# Nanobody variants against a bacterial response regulator

The target is a two-component system response regulator from an Alphaproteobacteria bacterium.

Target sequence: MSKSVLIVEDNALVIEMYRSALRTLDVDVFEARNGQDALTLAAKHQPDLVLMDILLPGDSGYDVLKQMRASPGGGHPVVLAVTTAATKADAAKVANAGFNGLIPKPINIQNFIETVRRNLAG

Starting nanobody (VHH), numbered sequentially along the chain: QVQLQESGGGLVQPGGSLRLSCAASGRISSTSYLSWFRQAPGKEREFVAVAGWGDDFTFYADSVQGRFTVSRDDAKNTVYLQMNSLKPEDTAVYYCAIDSFFLTTPAADYWGQGTQVTVSS

Co-folded model of the target and the binder:
Amino acid sequence: MSKSVLIVEDNALVIEMYRSALRTLDVDVFEARNGQDALTLAAKHQPDLVLMDILLPGDSGYDVLKQMRASPGGGHPVVLAVTTAATKADAAKVANAGFNGLIPKPINIQNFIETVRRNLAG
Amino acid sequence: QVQLQESGGGLVQPGGSLRLSCAASGRISSTSYLSWFRQAPGKEREFVAVAGWGDDFTFYADSVQGRFTVSRDDAKNTVYLQMNSLKPEDTAVYYCAIDSFFLTTPAADYWGQGTQVTVSS
Repeated sequence: MSKSVLIVEDNALVIEMYRSALRTLDVDVFEARNGQDALTLAAKHQPDLVLMDILLPGDSGYDVLKQMRASPGGGHPVVLAVTTAATKADAAKVANAGFNGLIPKPINIQNFIETVRRNLAG
Repeated sequence: QVQLQESGGGLVQPGGSLRLSCAASGRISSTSYLSWFRQAPGKEREFVAVAGWGDDFTFYADSVQGRFTVSRDDAKNTVYLQMNSLKPEDTAVYYCAIDSFFLTTPAADYWGQGTQVTVSS
């Protein structure tokens, strides 16, 4: 059974960059451009990993995570925050909100692929 | 390339204390995170605690909050896990790990070989 990744990102060019990077992995990729779509796709597909931009227009990634964790039957995916707000103080906020990790932007593509691979293998 | 070596494990009675050490050989970036995981027999590795290298960031699993403390000695390139009020359920092999990202999953880049902690009367 293929592993699956949900990308939550409002910028279509950034989504395409992530999708292209993940082509080297044998995974199904779903994309959401806002919090509402993210919640719908997470409930429908039960992704193994969620890559969530905290800084979405009109939505807070923190609120999206809270709702995703509260959804009946939503499972417990690994959710990694992906953000330009990547100081150690931001890591504390991300950790306390229940994210499983933080990937700082700008993305190093090879580190990104390996981090995704390791989070899906385990 | 970083190599990690844990030490300080042993047998201790419930309510006792131990201090684990994780000595790193090689350079550790100030942007790195050093974490502790543990694995009880028949279970998956689970997150225990993490510290940011070069600042005061720490984060703990709920099960150890208030009982365990992470600290470091920059001169020795070593991170410590002070474990107080130990319980039988803390029995596990304890691993240290290092990664460039904050992670609470066992997906870190580099791992030590582990040290056994046994809490038993």

All structures here are computer models, and every effect on binding is predicted from them rather than measured.

## 1. Position 57

Tyrosine in place of the binder's Phe57 is predicted to diminish binding sharply. This CDR2 ring rests on Ala91 and Ala92 of a target helix, and the variant has no reliable docking position. The added hydroxyl may suit those nonpolar methyl groups poorly. The starting sequence remains the working design.

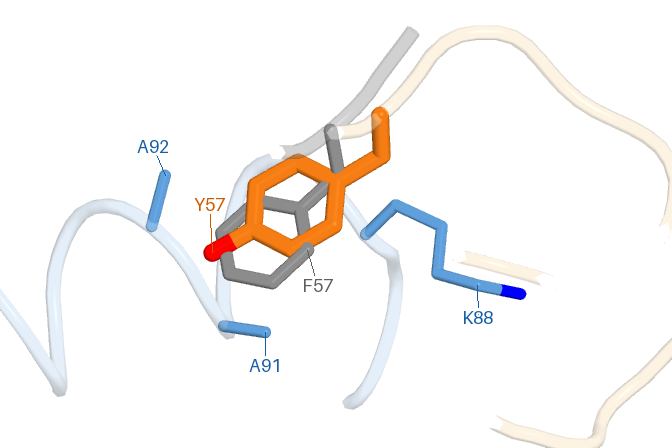
Tyrosine in place of Phe57 near target Lys88, Ala91 and Ala92, with the old side chain gray, the new one orange and target residues blue. Each close-up shows one of several predicted models, with close polar atoms joined by dashes; only those that persist from model to model count as bonds in the text.

## 2. Positions 101 and 102

With leucine in place of Phe101 and histidine in place of Phe102, the modelled interface deteriorates greatly. In CDR3, Phe101 covers target Ile103, Pro104 and Thr115, while Phe102 touches target Ala95 and Gly101 and forms a backbone hydrogen bond with target Leu102. The variant cannot be placed confidently, and the two effects cannot be separated. Both phenylalanines stay.

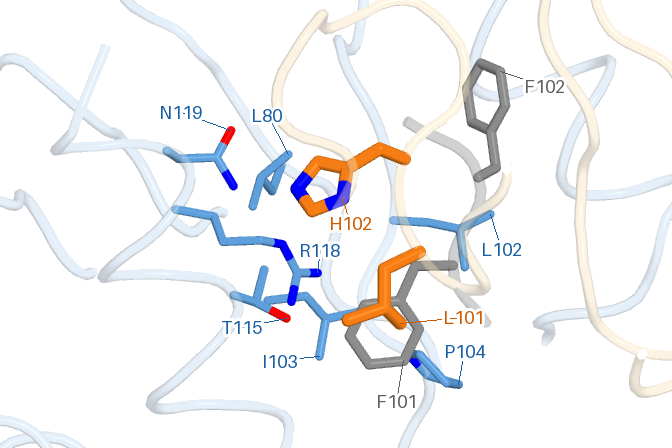
Leucine and histidine in place of Phe101 and Phe102, near target Leu102, Ile103, Pro104 and Thr115.

## 3. Position 102

Tryptophan in place of Phe102 is predicted to destabilize the complex severely. No dependable pose emerges. The larger ring system may not fit against target Ala95 and Gly101 while the binder's backbone stays paired with target Leu102. The change is dropped.

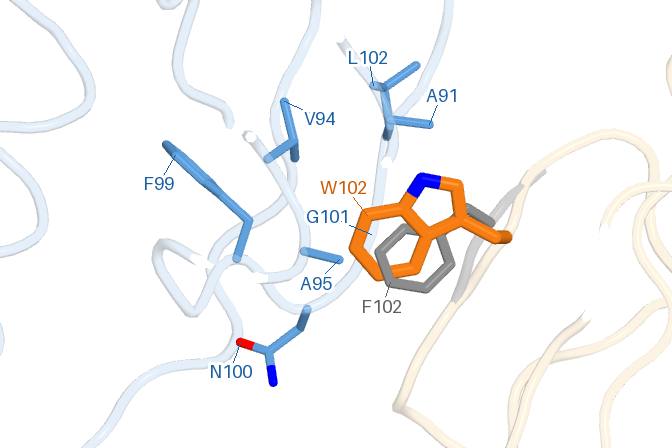
Tryptophan in place of Phe102, near target Ala95, Gly101 and Leu102.

## 4. Positions 101 and 102

Methionine in place of Phe101, together with leucine in place of Phe102, leaves predicted binding about level. Met101 retains target Ile103 and Thr115 but loses Pro104. The new leucine trades target Ala95 and Gly101 for Ala91 and preserves the backbone bond to target Leu102. Hydrophobic side chains can apparently serve here without being aromatic, but the working design is unchanged.

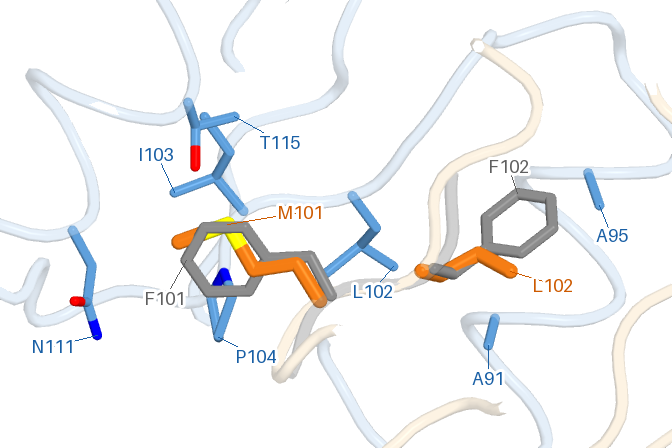
Methionine and leucine in place of Phe101 and Phe102, near target Ala91, Leu102, Ile103 and Thr115.

## 5. Position 99

The modelled interface improves with serine in place of Asp99. This CDR3 aspartate forms a salt bridge with target Arg118, whereas serine makes no lasting target contact, so the contacts alone do not explain the gain. The binder's Asp109 also pairs with Arg118, and a second carboxylate may cost more in desolvation and repulsion than it returns. Ser99 enters the working design.

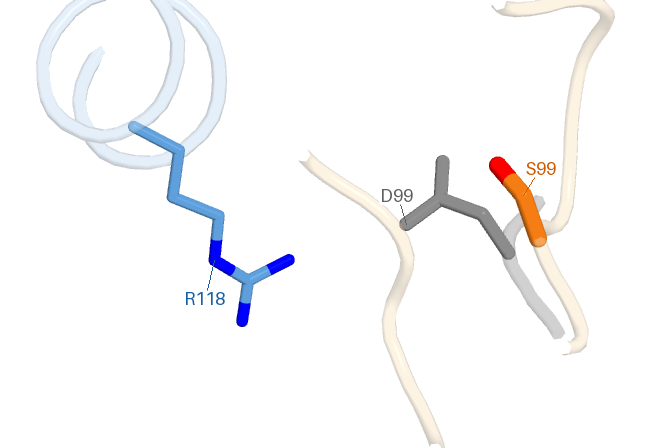
Serine in place of Asp99, beside target Arg118.

## 6. Positions 103 and 107

Isoleucine in place of Leu103 and phenylalanine in place of Ala107, both in CDR3, are together predicted to diminish binding. Either residue at 103 only grazes the target. Ala107 lies against target Arg118 and hydrogen-bonds to it through the backbone. Phe107 spreads over target Glu114, Thr115 and Arg118, and binder Phe101 gains target Leu102, but that hydrogen bond and the Asp109 salt bridge disappear. The extra packing may not repay those losses, and neither change is kept.

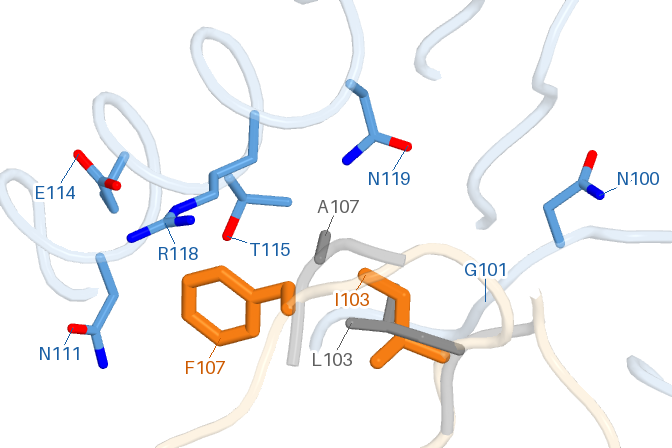
Isoleucine and phenylalanine in place of Leu103 and Ala107, near target Asn100, Glu114, Thr115 and Arg118.

## 7. Positions 32 and 105

A variant with alanine in place of Ser32 and serine in place of Thr105 is predicted to destabilize the complex. Position 32, in CDR1, hardly meets target Lys88 before or after. In CDR3, Ser105 keeps threonine's hydrogen bond to target Asn119 but loses its packing on Val78 and Asn100. The missing methyl group is the likelier cause, though it is not tested alone. Both changes are set aside.

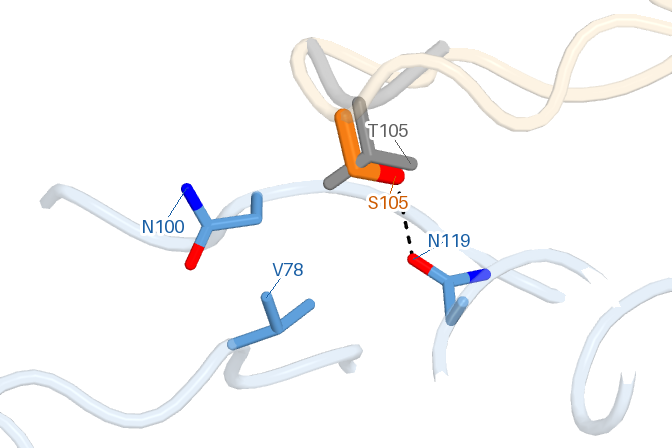
Serine in place of Thr105, near target Val78, Asn100 and Asn119.

## 8. Positions 103 and 107

Pairing isoleucine in place of Leu103 with arginine in place of Ala107 makes the modelled interface deteriorate markedly. Ile103 now packs against target Leu80 and Gly101. Arg107 hydrogen-bonds to target Asn111 and Thr115 and lies against Thr115 and Arg118. Despite these additions, Arg118 loses its bond to the binder's backbone and its salt bridge with Asp109, perhaps because a second positive charge crowds it. The working design stands.

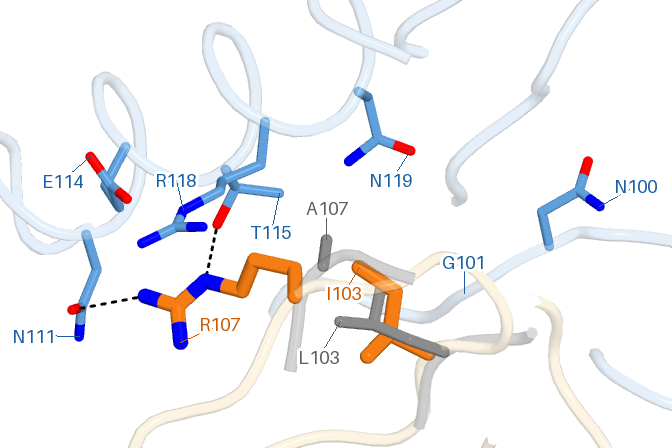
Isoleucine and arginine in place of Leu103 and Ala107, near target Gly101, Asn111, Thr115 and Arg118.

## 9. Position 102

Serine in place of Phe102 is predicted to diminish binding greatly. In the working design, the ring contacts target Ala91, Val94, Ala95, Gly101 and Leu102. The variant has no trustworthy pose, plausibly because a small polar side chain leaves this largely nonpolar patch unfilled. Phe102 is retained.

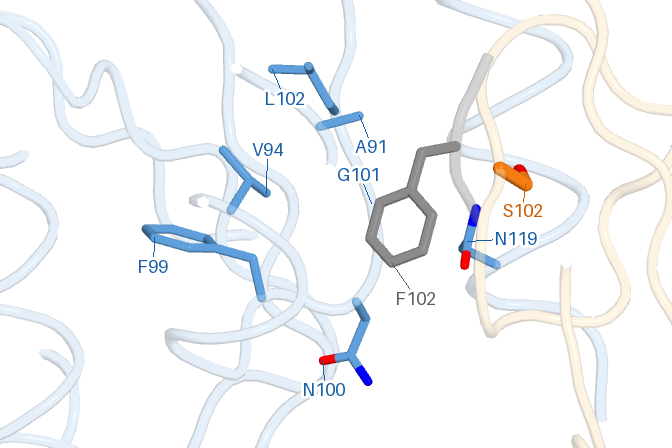
Serine in place of Phe102, laid onto the earlier design's pose near target Ala91, Val94, Gly101 and Leu102.

## 10. Position 107

On its own, arginine in place of Ala107 is predicted to destabilize the complex heavily. Alanine's close fit against target Arg118 gives way to an uncertain pose. Arginine is therefore sufficient for a large loss without Ile103, probably through its bulk, its charge or both. Ala107 stays.

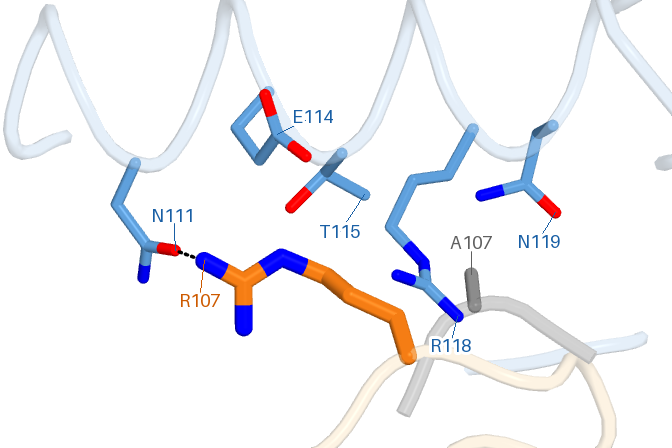
Arginine in place of Ala107, near target Thr115, Arg118 and Asn119.

## 11. Position 57

With isoleucine in place of Phe57, the modelled interface deteriorates. The side chain leaves target Ala91 and Ala92 for Lys88. Elsewhere, binder Phe101 gains target Asn111, while binder Thr104 loses a hydrogen bond to target Asn100. A flat ring seems to cover the two alanines better than a branched chain does, and the change is discarded.

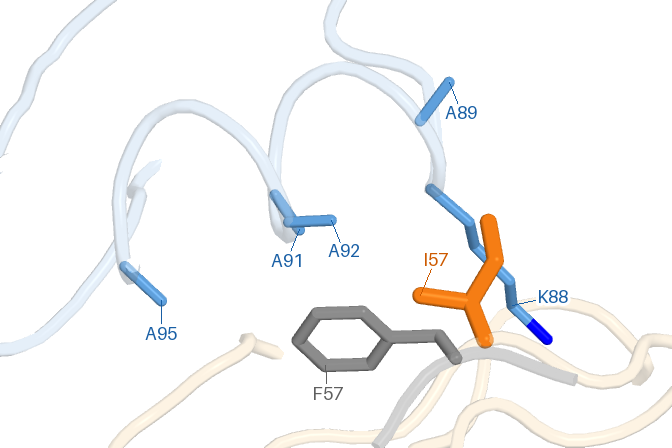
Isoleucine in place of Phe57, near target Lys88, Ala91 and Ala92.

## 12. Positions 105 and 107

Isoleucine in place of Thr105, combined with proline in place of Ala107, is predicted to diminish binding steeply. The model settles on no clear arrangement. Isoleucine lacks the hydroxyl that threonine can offer target Asn119, and proline constrains the backbone beside target Arg118. Either could be responsible, and neither is carried forward.

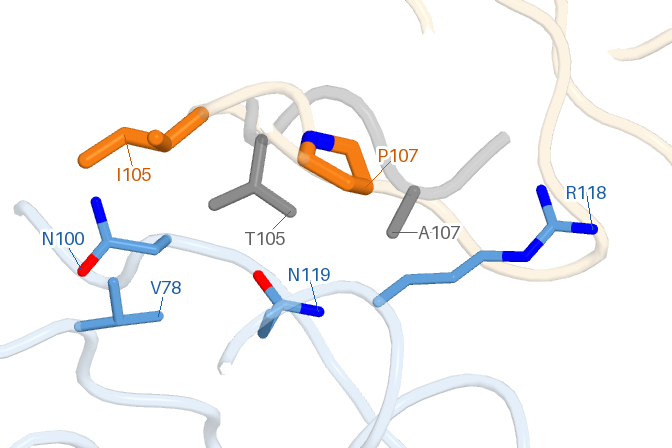
Isoleucine and proline in place of Thr105 and Ala107, near target Val78, Asn100, Arg118 and Asn119.

## 13. Positions 53 and 101

Glutamine in place of Trp53 and leucine in place of Phe101 are together predicted to stabilize the complex. In CDR2, Gln53 only brushes target Lys88, losing the backbone hydrogen bond that Trp53 makes. Lys88 also loses its hydrogen bond with binder Ser30, its packing with Tyr33 and its salt bridge with Asp55. Leu101 keeps target Pro104 and Thr115 but releases Ile103. These losses do not explain the gain, and neither change can be credited alone. Both join Ser99 in the working design.

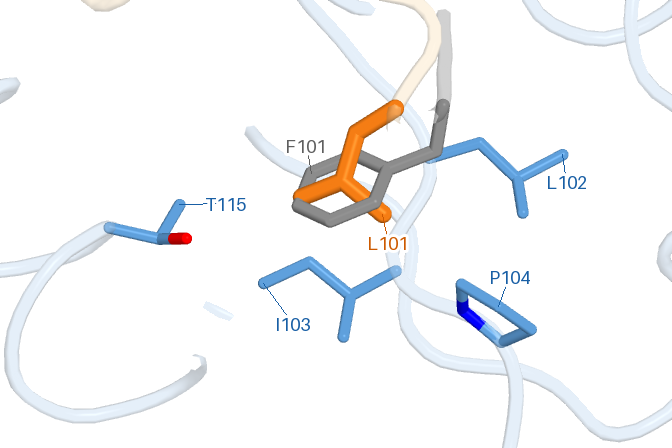
Leucine in place of Phe101, near target Ile103, Pro104 and Thr115.

## 14. Position 102

The modelled interface deteriorates drastically with isoleucine in place of Phe102. Packing on target Ala95 and Gly101, and backbone pairing with target Leu102, give way to an unresolved pose. Since leucine is tolerated in variant 4, hydrophobicity alone seems insufficient, and branching next to the backbone may be the obstacle. Phe102 remains.

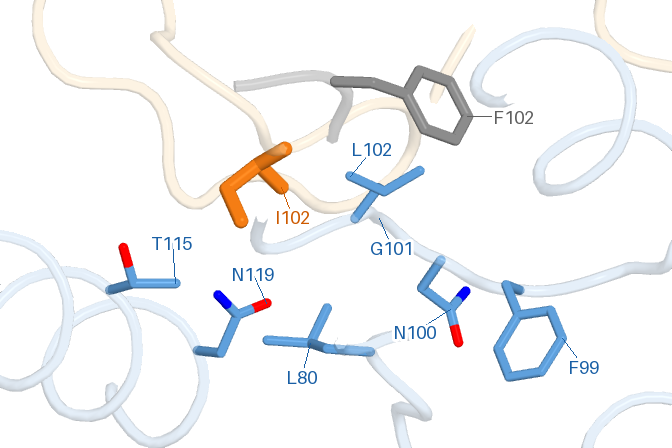
Isoleucine in place of Phe102, near target Asn100, Gly101 and Leu102.

## 15. Positions 57 and 59

Tyrosine in place of Phe57, with lysine in place of Phe59, is predicted to destabilize the complex greatly. Phe57 now spans target Ala91, Ala92 and Ala95, but Tyr57 reaches only Ala92. Lys59, also in CDR2, keeps the contact with Ala95 and adds a hydrogen bond to its backbone. Variant 1 suggests that the tyrosine could account for the loss, leaving lysine's effect uncertain. Neither is adopted.

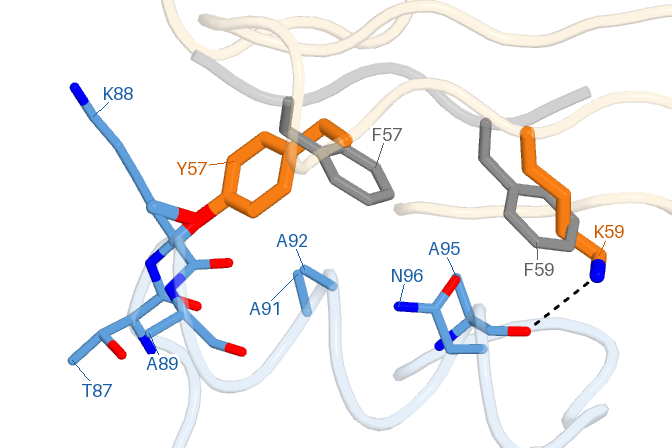
Tyrosine and lysine in place of Phe57 and Phe59, near target Ala91, Ala92 and Ala95.

## 16. Positions 59 and 109

Predicted binding is essentially unchanged with tyrosine in place of Phe59 and glutamate in place of Asp109. Tyr59 still rests on target Ala95 and gains a hydrogen bond to its backbone. In CDR3, Glu109 touches target Arg118 without forming aspartate's salt bridge. The effects may cancel, or both may be small. The working design stays as it is.

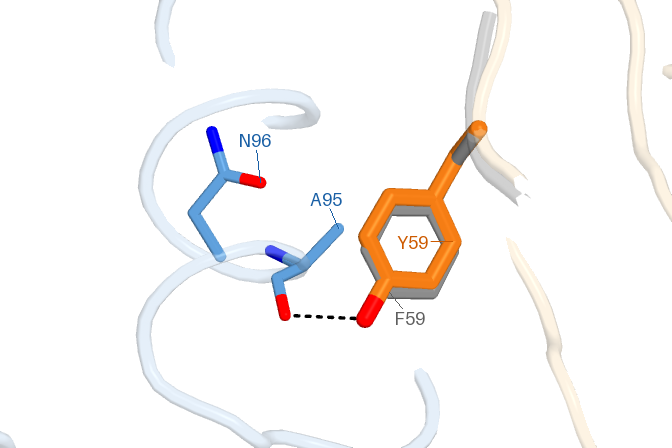
Tyrosine in place of Phe59, near target Ala95 and Asn96.

## 17. Position 101

Asparagine in place of Leu101 is predicted to diminish binding sharply. It keeps target Pro104 but exchanges Thr115 for target Leu102. Asparagine is close to leucine in size, so the likely cost is a polar amide sitting against nonpolar groups without a hydrogen-bond partner. Leu101 is kept.

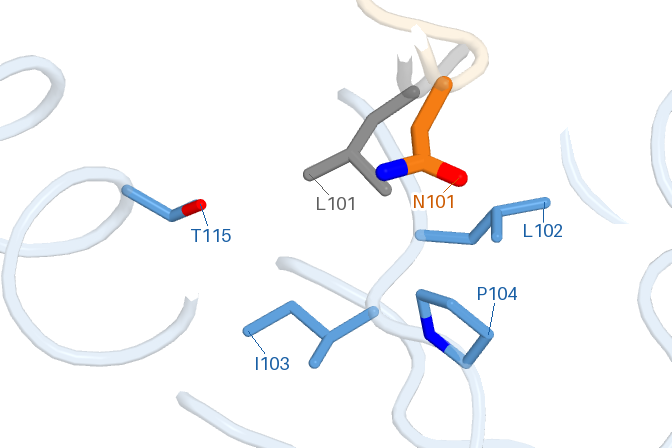
Asparagine in place of Leu101, near target Leu102, Pro104 and Thr115.

## 18. Positions 101 and 107

With valine in place of Leu101 and threonine in place of Ala107, the modelled interface deteriorates severely. Val101 loses target Thr115 and only skims target Leu102 and Pro104. Thr107 keeps target Arg118 and adds Asn119. Valine may be too short, although extra bulk at 107 could also contribute. Both changes are dropped.

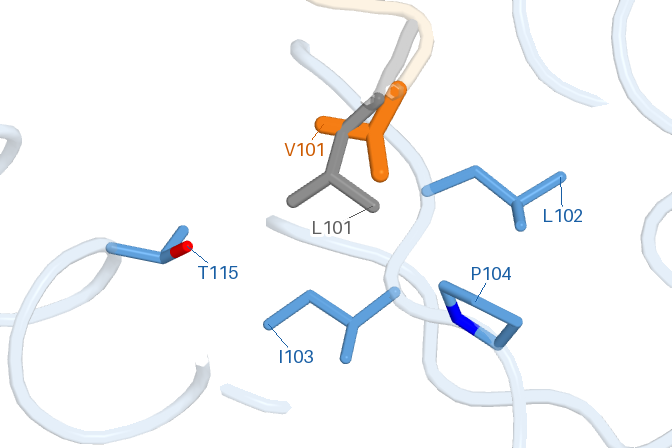
Valine in place of Leu101, near target Leu102, Pro104 and Thr115.

## What the predictions favor

The best design is variant 13, which carries Gln53, Ser99 and Leu101. It has a confidently modelled interface and is predicted to bind far better than the starting nanobody.

Final sequence: QVQLQESGGGLVQPGGSLRLSCAASGRISSTSYLSWFRQAPGKEREFVAVAGQGDDFTFYADSVQGRFTVSRDDAKNTVYLQMNSLKPEDTAVYYCAISSLFLTTPAADYWGQGTQVTVSS

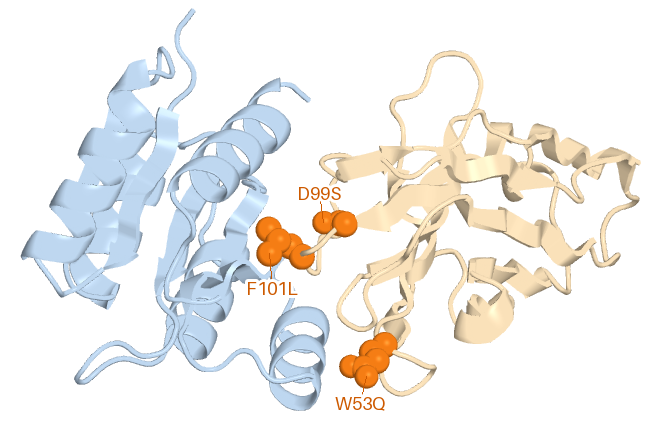
The final complex, with the target pale blue, the binder pale orange and side chains that differ from the start shown as orange spheres.

On the target helix bearing Ala91, Ala92 and Ala95, the predictions favor phenylalanine at binder position 57 over tyrosine or isoleucine. Position 59 rests on Ala95 and appears to accept either phenylalanine or tyrosine. The starting contacts with target Lys88 seem dispensable.

In CDR3, position 101 favors a hydrophobic side chain long enough to reach target Thr115, such as leucine, phenylalanine or methionine, and disfavors asparagine. Position 102 favors phenylalanine, with its backbone paired to target Leu102. Leucine is tolerated there alongside Met101, while tryptophan, serine and isoleucine are best avoided.

Binder Thr104 hydrogen-bonds to target Asn100 through backbone and side chain, though no variant replaces it. Thr105 appears to suit its site by combining packing on target Val78 and Asn100 with a hydrogen bond to Asn119.

Around target Arg118, the predictions favor a small alanine at binder position 107, neutral serine at 99 and a single acidic partner at 109. Every variant with a larger residue at 107 fares worse, even when it adds contacts, and arginine there is strongly disfavored on its own.